# Designing a minibinder for phosphatidylethanolamine-binding protein

The target is phosphatidylethanolamine-binding protein from Actinomycetes.

Target sequence: MHARSSAFSGHTLIPDRYSYEGGNTSPPLEWSDVPAGTAELALLCEDPDAPGGTFTHWVVTGIPADVTAVEEGAAPKGSVEGRNGFGEQGWGGPRPPVGDEPHRYFFRVYAVDRPLGLGEDATADDLRAAVEGRVLAHGTLVGLFAR

Starting binder: SNEEEYILDQLSYKIRRGKPKSSLIAFIEHMMRNVRRRLRRAEESEDSSSSDSEEEEEELKKIMKMLMRLKMMVLMMN

All structures and binding effects described here are computed predictions, and none has been measured.

## Helix 1 and the loop that follows

Round 1. Does K14M make this a better binder?

Prediction: Yes, it does. Binder Lys14, in helix 1, hydrogen-bonds to target Tyr20 and forms a salt bridge with target Glu88. Met14 instead rests against target Phe86, while binder Lys19 takes over the bridge. The design probably profits from adding a nonpolar contact while Glu88 keeps a partner. This variant becomes the parent, the design on which further substitutions are made.

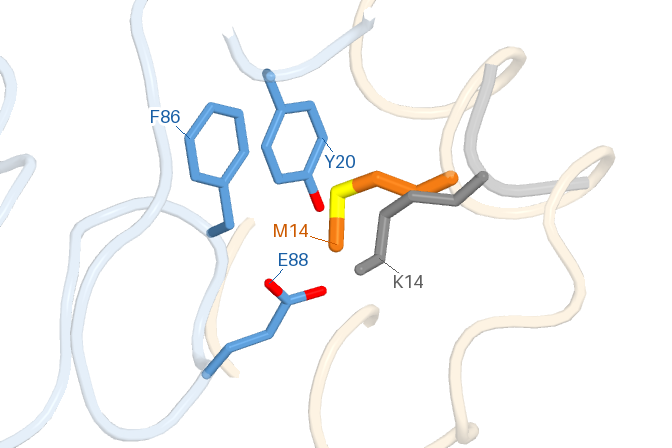
K14M with target Tyr20, Phe86 and Glu88, showing the old side chain in gray, the new one in orange and target residues in blue. Each close-up shows one of several predicted models, with close polar atoms joined by dashes; a bond that most other predictions lack is treated as absent in the text.

Round 2. What is the binding verdict on K19L?

Prediction: Unfavorable, with weaker binding. Lys19, in the binder's loop, lies against target Glu88 and pairs with its charge. Leucine finds no lasting contact and the binder docks differently, suggesting that the bridge helps position it. The parent stays.

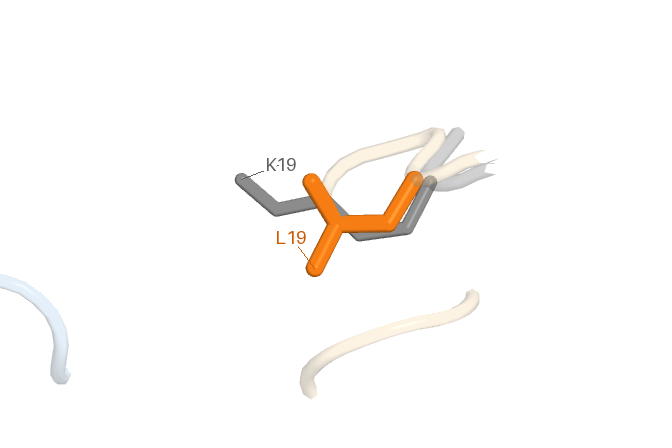
K19L with the old binder laid onto the new pose and no target residue near enough to draw.

Round 3. Does the D9S+M14W+F27N variant outperform the parent at binding?

Prediction: No, it falls far short. In the parent, Asp9 forms salt bridges with target Arg95 and Arg147, Met14 touches target Phe86, and Phe27 in helix 2 meets target Phe55 and Phe86. The variant has no reliable placement and is dropped. Lost charge, added bulk or lost aromatic packing could each be responsible.

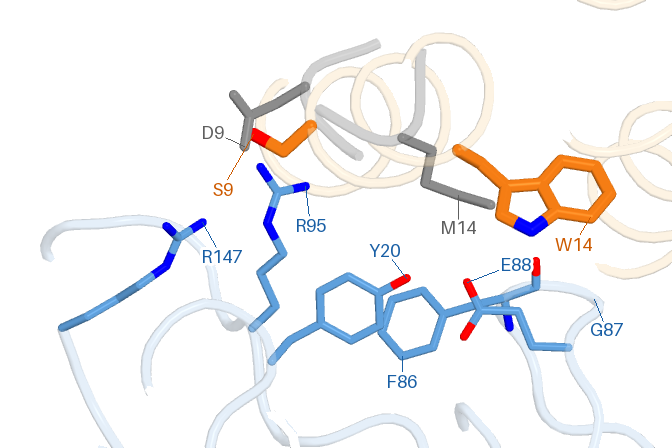
M14W and D9S with target Tyr20, Phe86, Gly87, Glu88, Arg95 and Arg147.

Round 4. Is D9Q bad news for binding?

Prediction: Yes, binding suffers greatly. Neutral Gln9 replaces the binder's salt bridges to target Arg95 and Arg147 with hydrogen bonding to Arg95 alone, and the pose changes. These arginines appear to need a negative partner, so Asp9 stays.

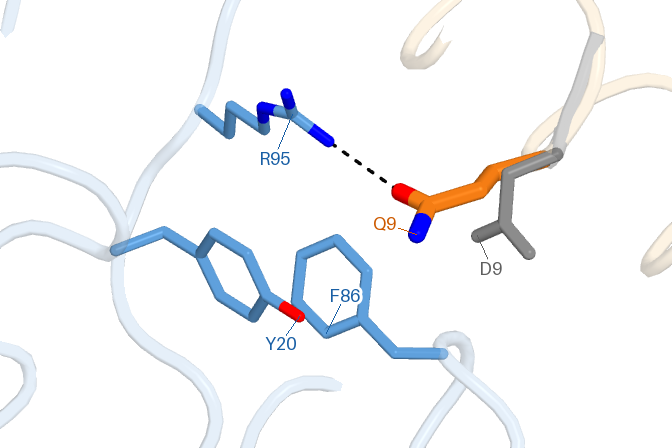
D9Q with target Tyr20, Phe86 and Arg95, the old binder laid onto the new pose.

Round 5. Does M14Y improve the binder?

Prediction: No, it makes a much worse one. Binder Tyr14 trades methionine's packing on target Phe86 for hydrogen bonds to target Tyr20, Glu88 and the Phe86 backbone, and it leans on Tyr20. However, binder Gln10 loses its bond to the target's Arg95 backbone, and binder Ala26 leaves target Gly87. The rigid ring may displace its neighbors. Met14 stays.

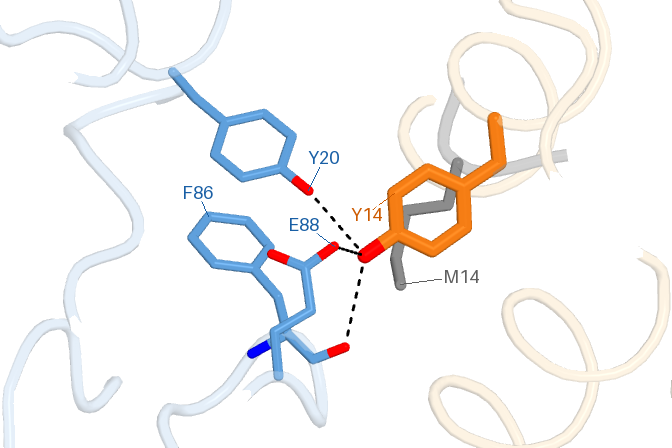
M14Y with target Tyr20, Phe86 and Glu88.

Round 6. How does binding fare with Q10D+R33Y?

Prediction: Very unfavorably. The parent's Gln10 lies along target Arg95, hydrogen-bonding to its side chain and backbone, while Arg33 in helix 2 has no stable contact. The variant cannot be docked with confidence and is discarded. Aspartate may be too short to replace glutamine, but the two substitutions cannot be judged separately.

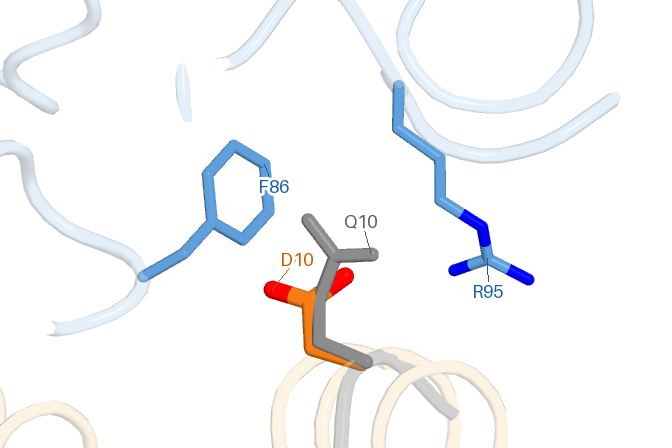
Q10D with target Phe86 and Arg95, the variant laid onto the parent's pose.

Round 7. Does Q10M+Y13W outperform the parent?

Prediction: No, they perform about alike. Binder Met10 gives up glutamine's hydrogen bonds but packs against target Phe86 and Arg95. Binder Trp13 covers target Tyr20, Glu21 and Arg95, as tyrosine does. Nonpolar contact may make up for the missing bonds. The parent is kept.

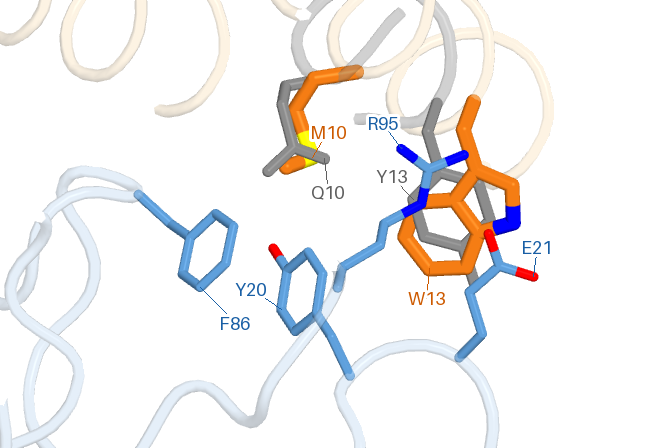
Y13W and Q10M with target Tyr20, Glu21, Phe86 and Arg95.

Round 8. Does M14F spell trouble for binding?

Prediction: Yes, binding drops sharply. Binder Phe14 keeps methionine's contact with target Phe86 and adds target Tyr20, to which binder Lys19 now hydrogen-bonds. These gains do not explain the drop. Taken with Tyr14, the result suggests that aromatic rings fit poorly here. Met14 remains.

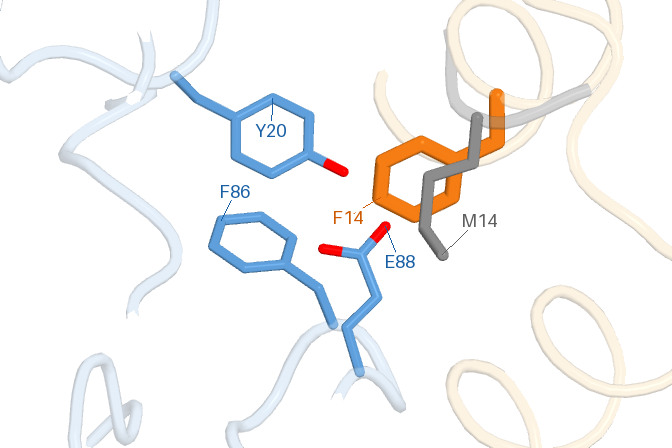
M14F with target Tyr20, Phe86 and Glu88.

## Where both helices meet the target

Round 9. Does H30F make a better binder?

Prediction: No, a far worse one. His30, in the binder's helix 2, sits against target Gly85, whereas Phe30 lands on a different patch: target Glu101, Pro102 and Leu144. Binder Gln10 loses its packing and backbone bond at target Arg95, and binder Arg38 stops packing against target Gly52. The binder seems to slip out of position, and the parent stands.

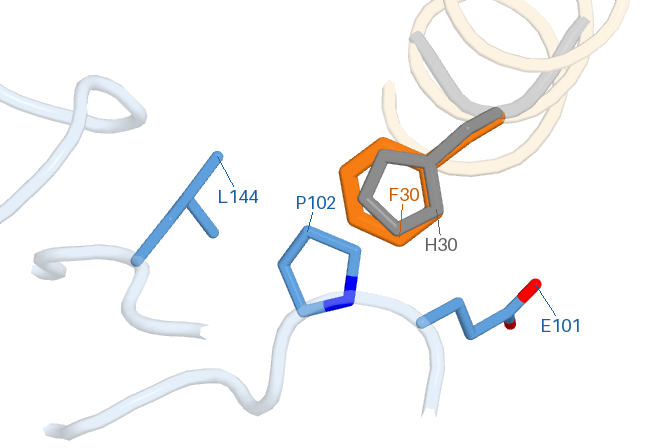
H30F with target Glu101, Pro102 and Leu144, the old binder laid onto the new pose.

Round 10. What is the verdict on Y6V+F27R+N34D?

Prediction: Unfavorable, with much weaker binding. In the parent, Tyr6 rests on target Pro51 and Pro97, Phe27 on target Phe55 and Phe86, and Asn34 grazes target Gly52. No trustworthy pose emerges for the variant, which is dropped. Removing two rings from nonpolar patches is a plausible cause, though no substitution can be singled out.

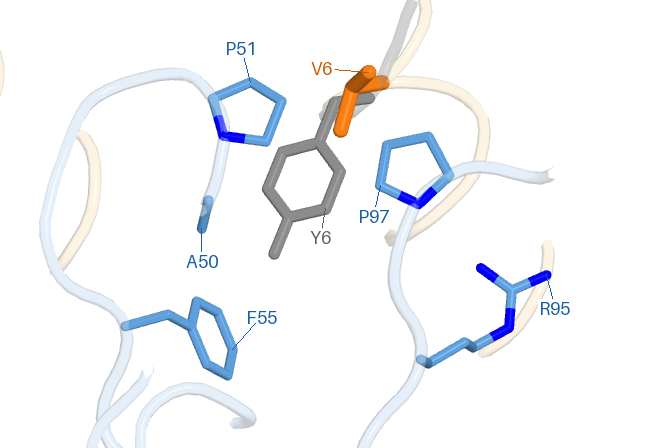
Y6V with target Ala50, Pro51, Phe55, Arg95 and Pro97, the variant laid onto the parent's pose.

Round 11. Does Y13H+R37E bind better than the parent?

Prediction: No, it underperforms. Binder His13 keeps tyrosine's contacts with target Tyr20, Glu21 and Arg95 and adds a hydrogen bond to Glu21. In helix 2, reversing the charge of Arg37 breaks its salt bridge to target Asp125. That loss may be the cost, although the smaller ring could also contribute. Neither substitution is kept.

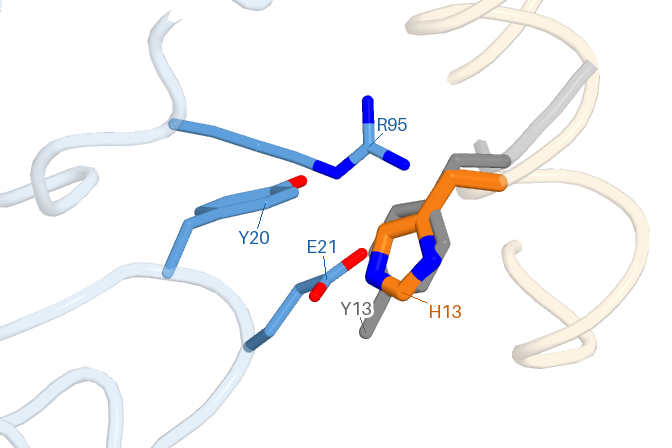
Y13H with target Tyr20, Glu21 and Arg95.

Round 12. Is R38H bad news for binding?

Prediction: Yes, binding suffers badly. Arg38, in the binder's helix 2, lies against target Gly52 and hydrogen-bonds to its backbone. With histidine, the binder's placement becomes uncertain, perhaps because the shorter side chain cannot reach this loop. Arg38 stays.

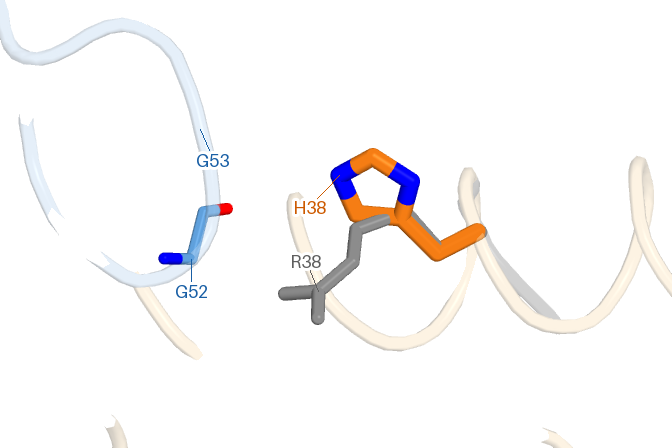
R38H with target Gly52 and Gly53, the variant laid onto the parent's pose.

Round 13. Does Y6L improve the binder?

Prediction: No, it is much worse. Leu6, in helix 1, still touches target Pro51 and Pro97, but binder Gln10 gains contact with target Phe86 and loses its packing and backbone bond at target Arg95. A flat ring against the prolines may seat the helix better than leucine can. Tyr6 stays.

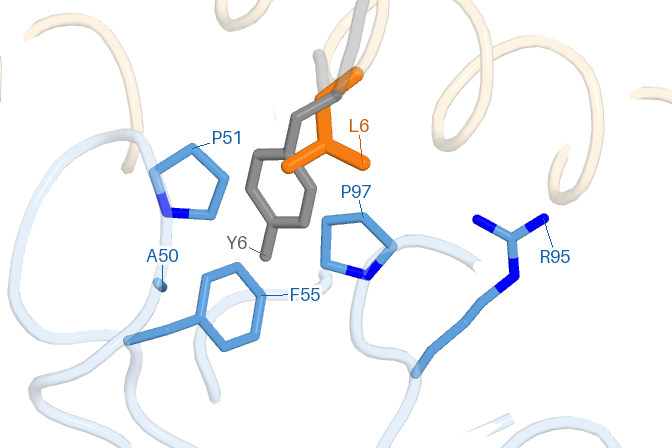
Y6L with target Ala50, Pro51, Phe55, Arg95 and Pro97.

Round 14. How does binding fare with Q10I+M14L?

Prediction: Favorably, with stronger binding. Binder Ile10 exchanges glutamine's bonds to target Arg95 for packing against target Phe55 and Phe86. Binder Leu14 meets target Tyr20 instead of Phe86, and binder Tyr6 gains target Ala50. The two aliphatic side chains probably suit this aromatic surface, but the credit belongs to the pair. This variant becomes the parent.

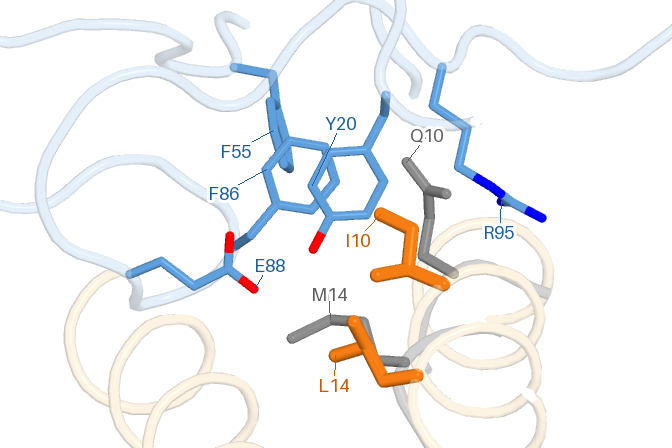
Q10I and M14L with target Tyr20, Phe55, Phe86, Glu88 and Arg95.

## The face of helix 2

Round 15. Does F27I outperform the parent?

Prediction: No, it binds less well. Binder Phe27 packs against target Phe86, whereas isoleucine only brushes Phe86, Gly87 and Glu88. Binder His30 shifts from target Gly85 to Arg83, and binder Arg41 gains a salt bridge to target Asp125. This apparently cannot make up for the lost aromatic contact, so Phe27 stays.

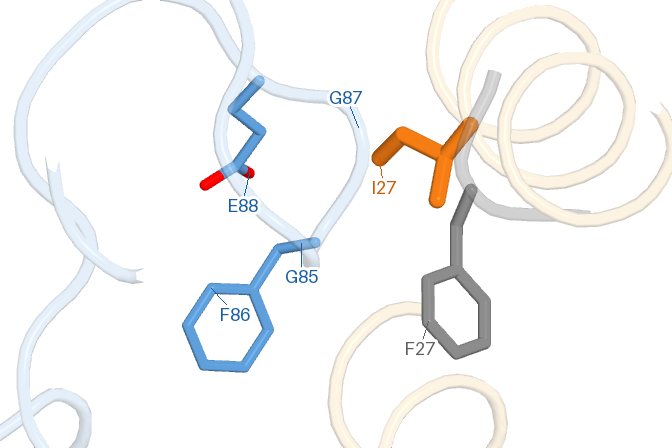
F27I with target Gly85, Phe86, Gly87 and Glu88.

Round 16. Does R41A spell trouble for binding?

Prediction: No, it is about neutral. Neither arginine nor alanine at this binder position holds a persistent target contact, which probably explains the indifference. The parent keeps Arg41.

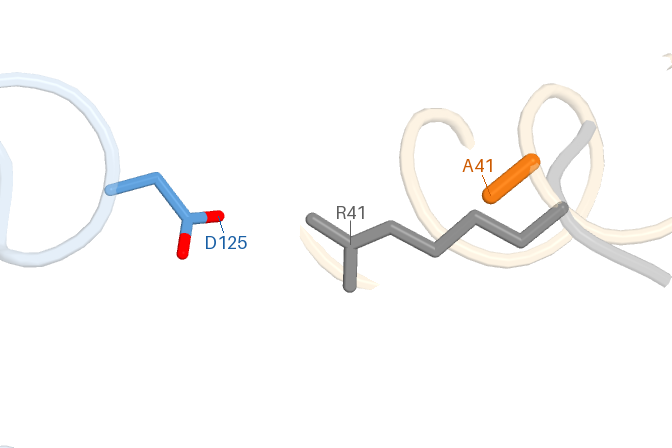
R41A with target Asp125.

Round 17. Does A26G+H30F+S51E make a better binder?

Prediction: Yes, it does. Binder His30 touches target Gly85 and Gly87, while Phe30 fits against target Phe55, Thr56 and Gly85. Binder Asn34 gains hydrogen bonds to the target backbone at Gly52 and Thr54, although binder Arg37 comes near the like charge of target Arg128. Binder position 26 only skims target Gly87 before and after, and position 51, in helix 3, has no lasting contact either way.

H30F alone fares far worse in round 9, so context appears to matter. The Ile10 and Leu14 now present, or the smaller Gly26, may let the ring settle, but no variant separates these effects. All three substitutions are carried forward.

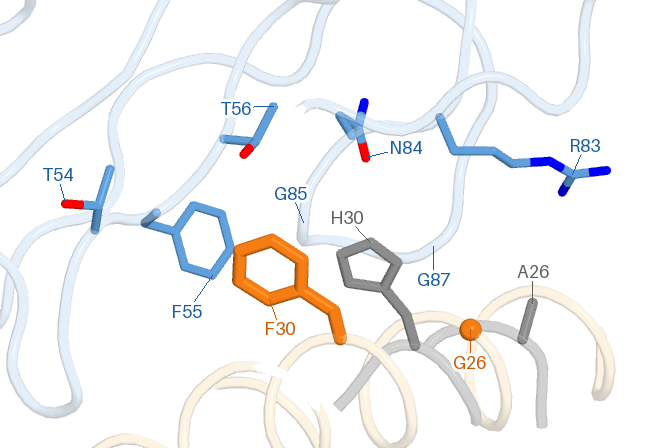
H30F and A26G with target Thr54, Phe55, Thr56, Arg83, Asn84, Gly85 and Gly87.

## What this target wants from a binder

The best design is the round 17 variant, carrying Q10I+K14L+A26G+H30F+S51E relative to the start. It is predicted to bind far better than the starting binder, with a confidently modelled interface.

Final binder: SNEEEYILDILSYLIRRGKPKSSLIGFIEFMMRNVRRRLRRAEESEDSSSEDSEEEEEELKKIMKMLMRLKMMVLMMN

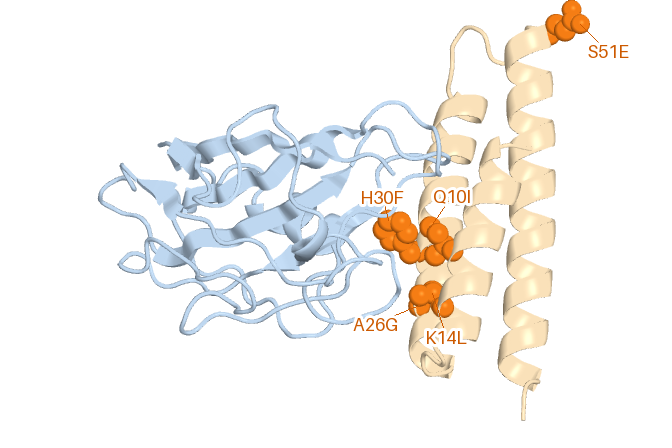
The final complex, with the target in pale blue, the binder in pale orange and side chains that differ from the start as orange spheres.

The predictions favor a nonpolar center around target Tyr20, Phe55 and Phe86, met by aliphatic side chains at binder positions 10 and 14 and by binder Phe27. Binder Phe30 joins this center, but is favored only alongside the other final substitutions. Binder Tyr6 covers the target's Pro51 and Pro97, and an aromatic residue at binder position 13 lies across target Tyr20, Glu21 and Arg95.

Around that center, they favor complementary charges: binder Asp9 for target Arg95 and Arg147, binder Lys19 for target Glu88 and, less certainly, binder Arg37 for target Asp125. Binder Asn34 and Arg38 supply hydrogen bonds to the target backbone around Gly52.

They disfavor aromatic rings at binder position 14, aliphatic replacements for Tyr6 or Phe27, loss of charge at positions 9 or 19, and histidine in place of Arg38. Extra contacts alone do not assure better predicted binding, especially when neighboring residues lose theirs.